YehT is a two-component response regulator of the Enterobacteriaceae, and the sequence used here may represent a single domain of it. Its site for the nanobody (VHH) described below was a largely hydrophobic patch of helix, strand and loop, bordered by charged residues. Every structure and every effect on binding came from computation, and none was measured.

Target: MRQERSKQDVSLLPENQQALKFIPCTGHSRIYLLQMKDVAFVSSRMSGVYVTSHEGKEGFTELTLRTLESRTPLLRCHRQYLVNLAHLQEIRLEDNGQAELILRNGLTVPVSRRYLKSLKEAIGL

Starting nanobody: EVQLVESGGGLVQAGGSLRLSCVASGITLSINYDAWYRQPPGNERDWVATIFGKLIKYADSVKGRFTVSRDNAKNTLYLQMNSLEPEDTATYYCWDGRHDIWGQGTLVTVSS

Residues are numbered sequentially along each chain, not by an antibody scheme. Each mutant was made from, and compared with, the parent, meaning the best design up to that point. Substitutions always refer to the nanobody.

Judged against the parent, the F52→W mutant had a far looser predicted hold on the target. F52, in CDR2, had nestled among target L85, L88, A122 and I123, a hydrophobic cluster well suited to an aromatic ring. The mutant could not be placed reliably on YehT. The larger indole may have been hard to accommodate in this particular background, and the starting design remained the parent.

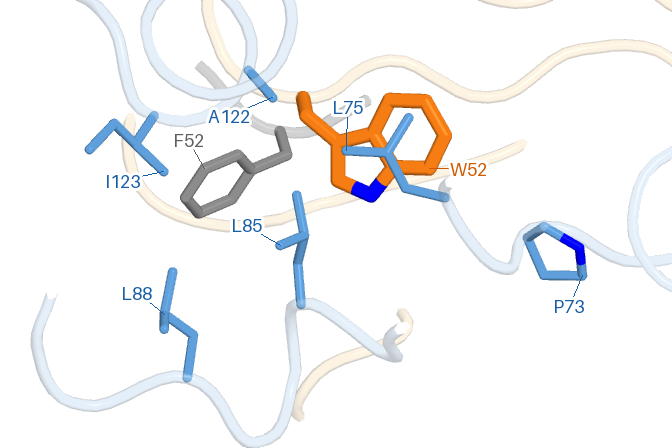
F52→W near target L85, L88, A122 and I123, with the old side chain in gray, the new one in orange and target residues in blue. Dashes in these pictures mark polar contacts in a single prediction; the text goes by what most predictions agree on, which may be fewer bonds.

Consider R98→Y/D100→Q, which was predicted to worsen binding sharply. In CDR3, R98 had hydrogen-bonded to the backbone of target L88 and, through its own backbone, to target R104, lying against that arginine despite their like charges. D100 had only grazed target K37. The pair removed both nanobody charges and left no dependable binding geometry, so neither substitution could be blamed alone.

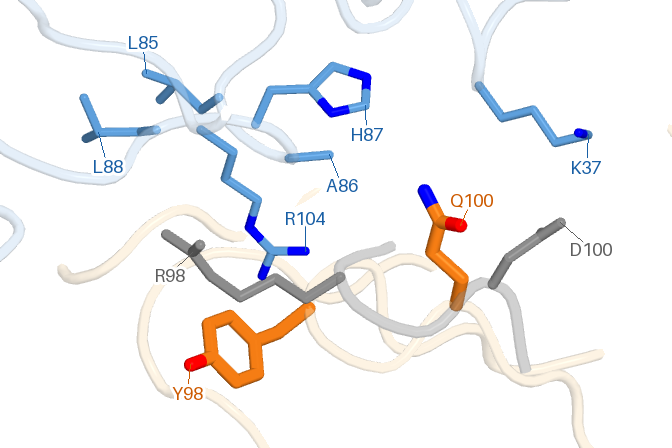
R98→Y/D100→Q laid onto the parent's pose, near target K37, L88 and R104.

The R98→L/D100→E mutant seemed, in the model, to bind far less strongly than the parent. Glutamate kept the negative charge near target K37, while leucine removed the repulsion with target R104 but offered no side-chain hydrogen bonds. The placement was again uncertain, which suggested that relieving the repulsion was not enough.

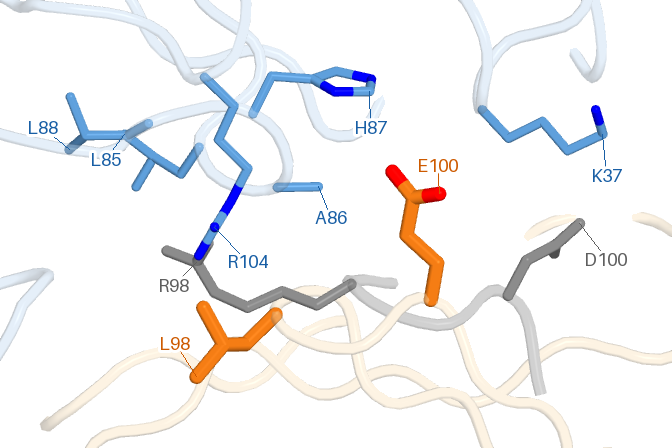
R98→L/D100→E beside target K37, L88 and R104.

Relative to the parent, Y33→V/G97→I left the predicted association about the same. In CDR1, valine kept the tyrosine's contacts with target L85 and A86. In CDR3, where glycine had merely brushed target A86, isoleucine rested against both A86 and P73.

The nanobody shifted, and its K57 came to lie against target E69. However, framework E44 and W47 lost touch with target K21 and A19 respectively, and R98 lost its backbone hydrogen bond to target R104. Gains and losses may have cancelled, and the pair was not kept.

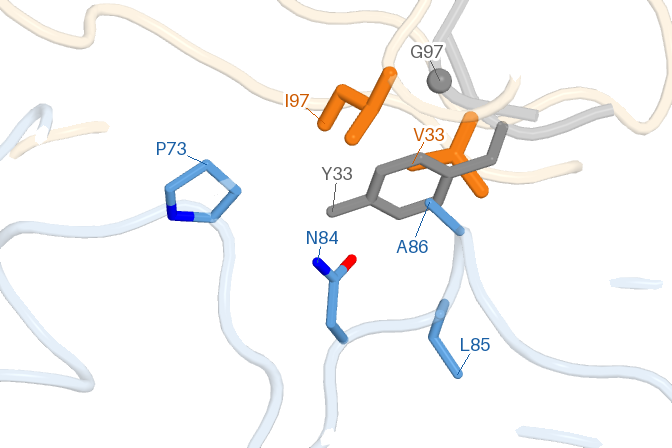
Y33→V/G97→I with target P73, L85 and A86.

Predicted affinity after G53→L/K54→R stood far below that of the parent. In CDR2, G53 had made faint contact with target A122, while K54 lay against that residue and shared a backbone-to-backbone hydrogen bond with it. No trustworthy complex emerged. Arginine can in principle make the same backbone bond, and leucine might have crowded this close approach, but the two effects were not separated.

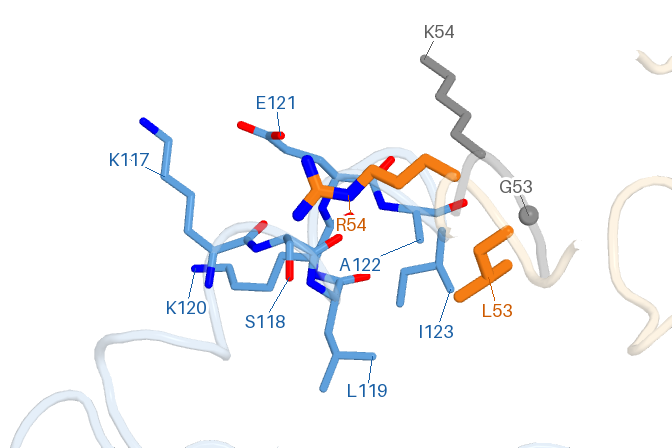
G53→L/K54→R laid onto the parent's pose, by target S118, A122 and I123.

The modelled hold of G97→D/R98→K was much looser than the parent's. Aspartate put a charge where glycine had skimmed the nonpolar target A86. Lysine kept the positive charge near target R104 but lacked the guanidinium group of the residue that had bonded to target L88. With no reliable arrangement to inspect, the cost of burying an acid was only one possible explanation.

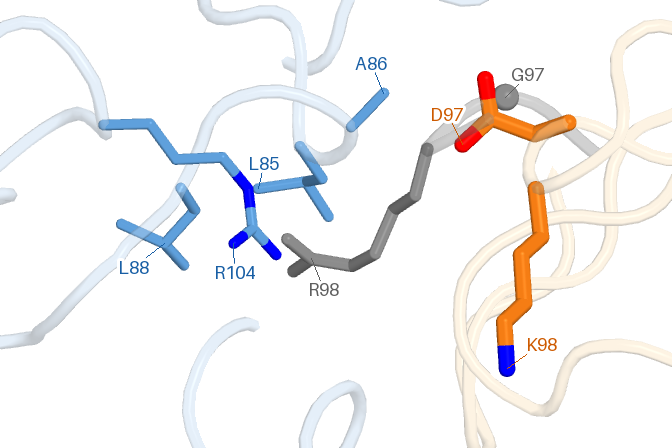
G97→D/R98→K near target A86, L88 and R104.

Consider F52→Y, which was expected to impair binding severely. It added just a hydroxyl to the ring surrounded by target L85, L88, A122 and I123, yet the mutant found no well-defined position. A hydroxyl buried among aliphatic side chains usually lacks a hydrogen-bond partner, which could account for the loss.

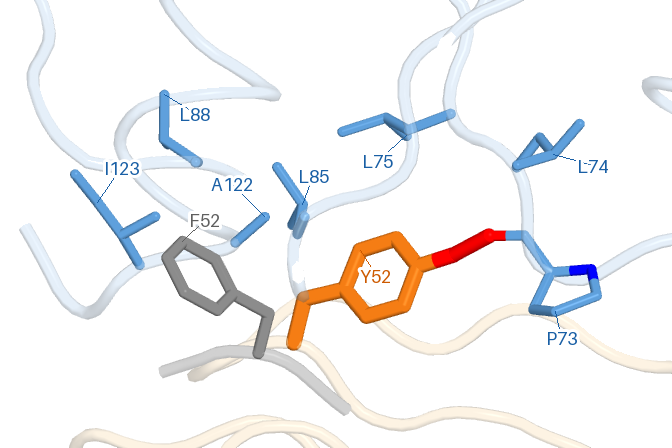
F52→Y among target L75, L85, L88, A122 and I123.

It appeared from the prediction that Y33→G/R98→D bound far more weakly than the parent. Glycine removed the side chain that had covered target L85 and A86. Aspartate offered a charge complementary to target R104, but was much shorter than the arginine that had reached the backbone of target L88. The docking was unreliable, so any attraction gained apparently did not offset the losses.

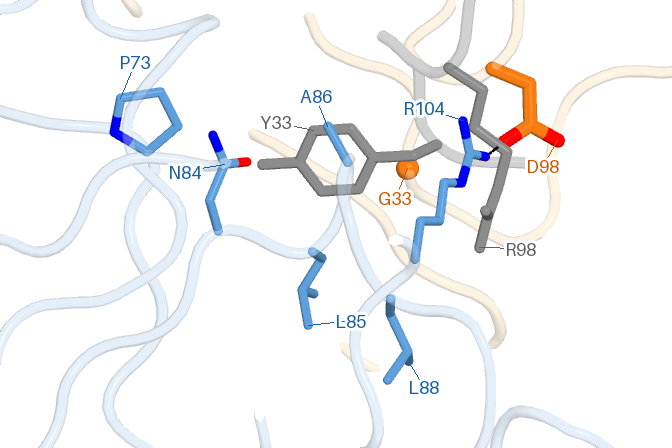
Y33→G/R98→D with target L85, A86, L88 and R104.

Compared with the parent, F52→I/K57→L greatly weakened the computed association. K57, in CDR2, had rested on target P73 and hydrogen-bonded to the backbones of target E69, T72 and L74. A lysine amine suits such a gathering of carbonyls, whereas leucine cannot donate to them. Isoleucine also took the aromatic ring out of the hydrophobic cluster. Either change could have caused the loss of a credible binding mode.

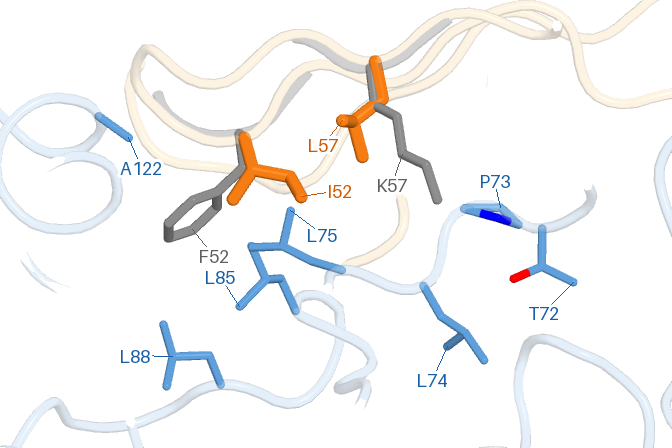
F52→I/K57→L laid onto the parent's pose, near target T72, P73, L74, L85 and L88.

Affinity after F52→S/R98→H was predicted to lie well below the parent's. Serine was small and polar, a poor match for target L85, L88, A122 and I123. Histidine had less reach than the arginine that had lain alongside target L88 and R104. With both contact points altered, the nanobody's position could not be established.

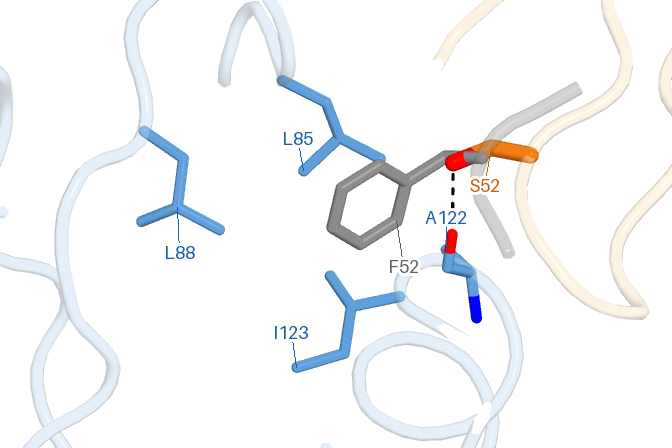
F52→S facing target L85, L88, A122 and I123.

Against the parent, F52→I/L55→M had a much looser computed hold. L55, in CDR2, had extended the hydrophobic contact around F52 by touching target L75 and A122. Both replacements were nonpolar, yet no convincing complex formed in the model, hinting that shape mattered here as well as hydrophobicity.

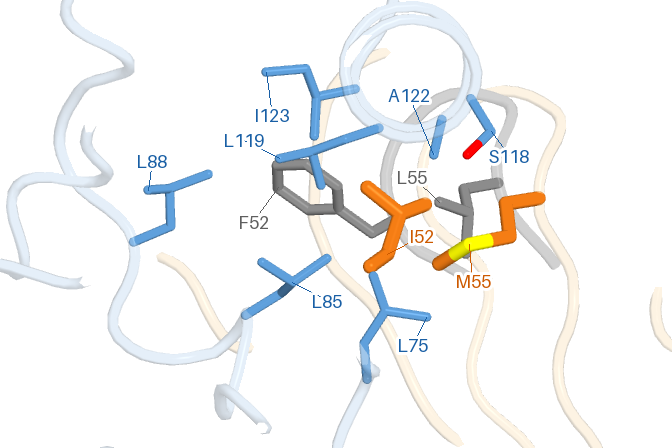
F52→I/L55→M with target L75, L85, L88 and A122.

Consider F52→L/R98→K, which was predicted to reduce binding greatly. Leucine offered the cluster around target L85 and L88 less surface than phenylalanine had, and lysine again replaced the arginine next to target R104. Although both changes were conservative, the binding geometry became uncertain, and the starting design was still the parent.

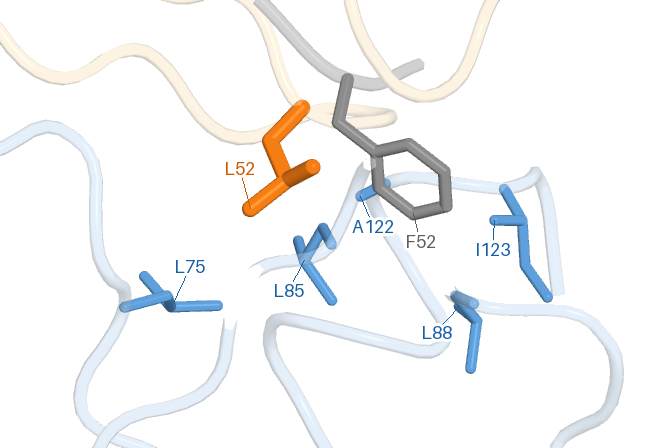
F52→L laid onto the parent's pose, among target L85, L88, A122 and I123.

The G97→A mutant seemed by prediction to bind far more strongly than the parent. The added methyl turned a glancing contact with target A86 into proper packing, although R98 lost its hydrogen bond to the backbone of target L88. Alanine plausibly filled a small gap, without the bulk of isoleucine or the charge of aspartate, and may also have stiffened CDR3. This mutant became the parent.

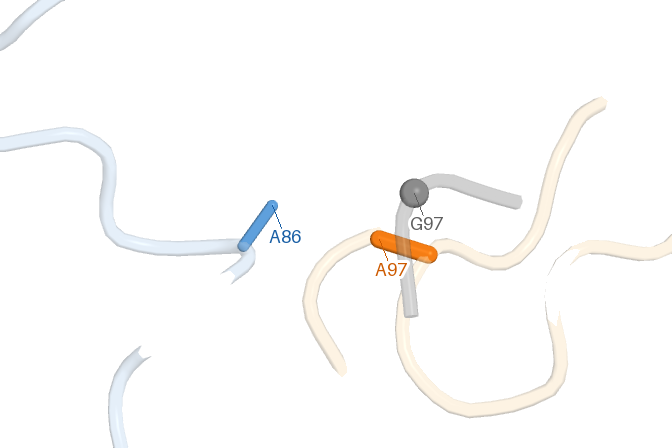
G97→A next to target A86.

Relative to this parent, F52→Y/G53→W weakened the predicted association drastically. F52 now sat among target L85, L88, L119 and I123, with G53 just reaching target A122. The pair brought a hydroxyl into the cluster and a very large side chain into the glycine's place, and the mutant could not be positioned with any certainty. Tyrosine had already fared poorly alone, so the tryptophan's share was unknown.

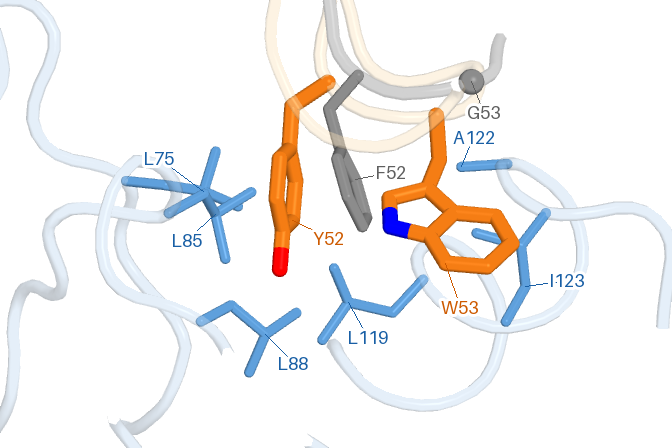
F52→Y/G53→W laid onto the parent's pose, near target L85, L88, L119 and A122.

Computed affinity after Y33→F/K54→R fell far short of the parent's. Phenylalanine still lay against target L85 and A86, and arginine kept both the packing and the backbone hydrogen bond with target A122. These unchanged contacts did not explain the drop.

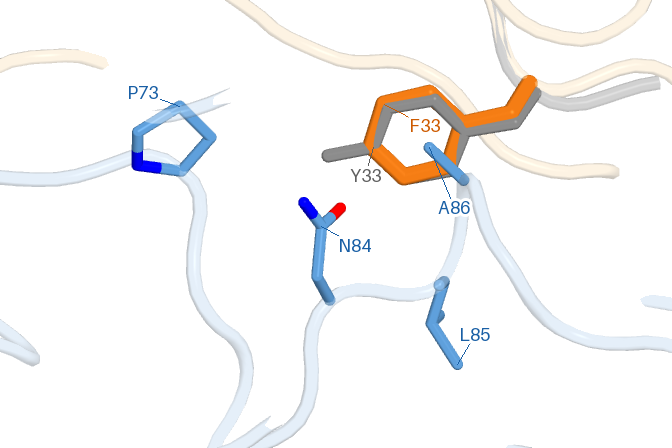
Y33→F beside target P73, L85 and A86.

Judged against the parent, the predicted hold of I31→E/A97→M was far looser. In CDR1, I31 had lightly touched target I123, whereas glutamate made no lasting contact. Methionine reached beyond target A86 to P73, and the nanobody shifted, as it had in the mutant carrying I97.

W95 and D100 gained contacts with target K37, but framework D46 lost its salt bridge to target K21, and K57 no longer rested on target P73. The long side chain may have displaced the nanobody, though the glutamate could also have contributed.

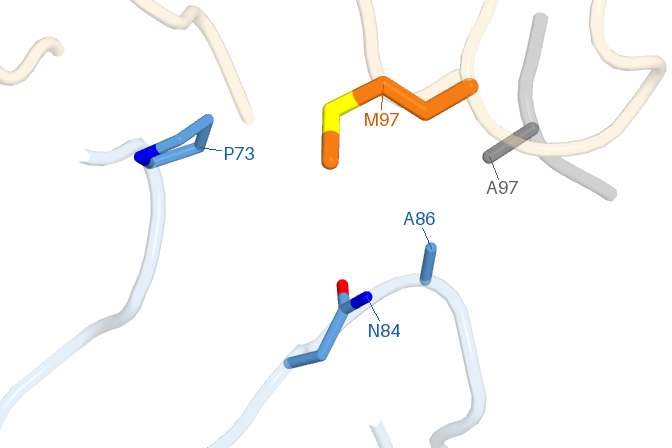
A97→M with target P73, N84 and A86.

Consider F52→W/R98→K, which was predicted to improve binding. Tryptophan kept the phenylalanine's contacts with target L85, L88, L119 and I123 and added A122. R98 had by then been left with an unfavorable like-charge approach to target R104, which lysine only skimmed. Fuller packing and reduced repulsion were both plausible contributors, and the pair was carried forward.

Both substitutions had appeared in much poorer mutants of the starting design, F52→W on its own. The ring's fit therefore seemed to depend on A97, K98 or both.

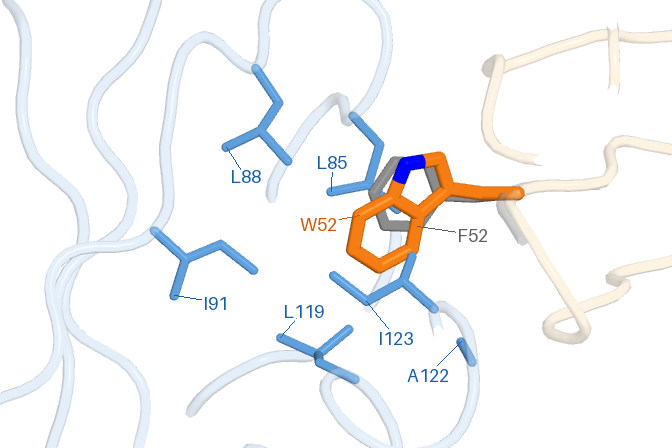
F52→W among target L85, L88, L119, A122 and I123.

The D34→L/I56→T mutant appeared in the model to bind more strongly than the parent. Neither position 34 in CDR1 nor position 56 in CDR2 made steady contact with the target, before or after. Nearby, however, I31 settled against target I123. The effect was presumably indirect, perhaps through the support of the loops, and could not be assigned to either substitution. Both were kept.

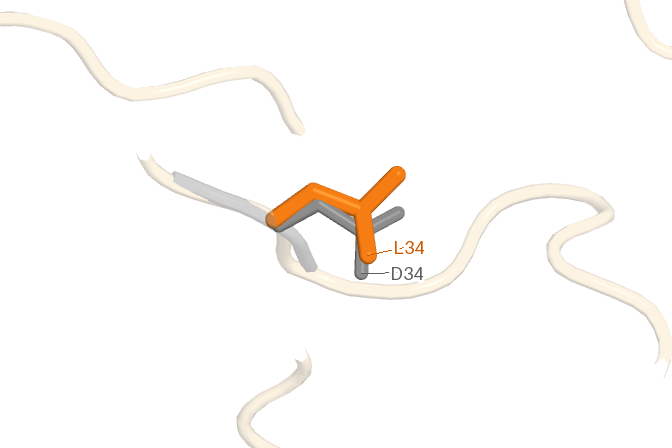
D34→L, with no target residue close enough to be drawn.

The best design overall carried D34→L/F52→W/I56→T/G97→A/R98→K. It was predicted to bind far better than the starting nanobody, and its interface was modelled with confidence.

Final nanobody: EVQLVESGGGLVQAGGSLRLSCVASGITLSINYLAWYRQPPGNERDWVATIWGKLTKYADSVKGRFTVSRDNAKNTLYLQMNSLEPEDTATYYCWDAKHDIWGQGTLVTVSS

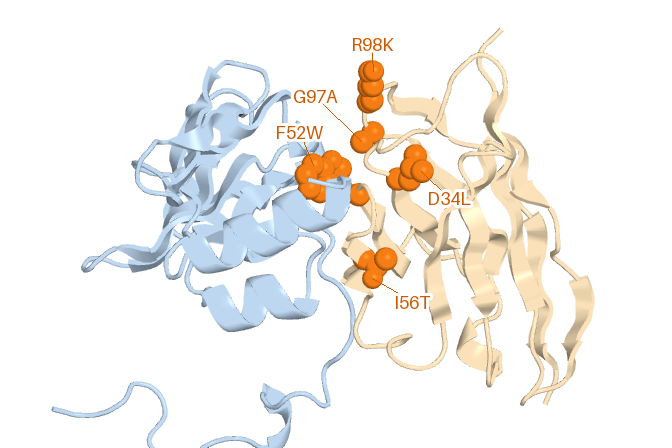
The final complex, with the target in pale blue, the nanobody in pale orange and side chains that differ from the start as orange spheres.

The predictions favored a nonpolar aromatic ring at nanobody position 52, filling the cluster of target L85, L88, L119, A122 and I123. Phenylalanine served, and tryptophan did so in the company of A97 and K98. Nanobody I31, Y33, L55 and W95 extended this packing over target I123, L85, L75 and A86. The clearest single gain came from a small nonpolar side chain, alanine, at position 97 against target A86.

Around that core, the favored design kept K57 bonded to the backbones of target E69, T72 and L74, and the K54 backbone bonded to target A122. In the framework, W47 lay on target T72 and P73, and E44 and D46 met target K21. Lysine at 98, largely clear of target R104, and the non-contacting L34 and T56 were favored only as members of pairs.

The predictions argued against tyrosine at 52. With less certainty, because the changes came in pairs, they also disfavored aliphatic or small polar residues at 52, bulk at 53, arginine at 54, loss of the amine at 57, and an acid or methionine at 97.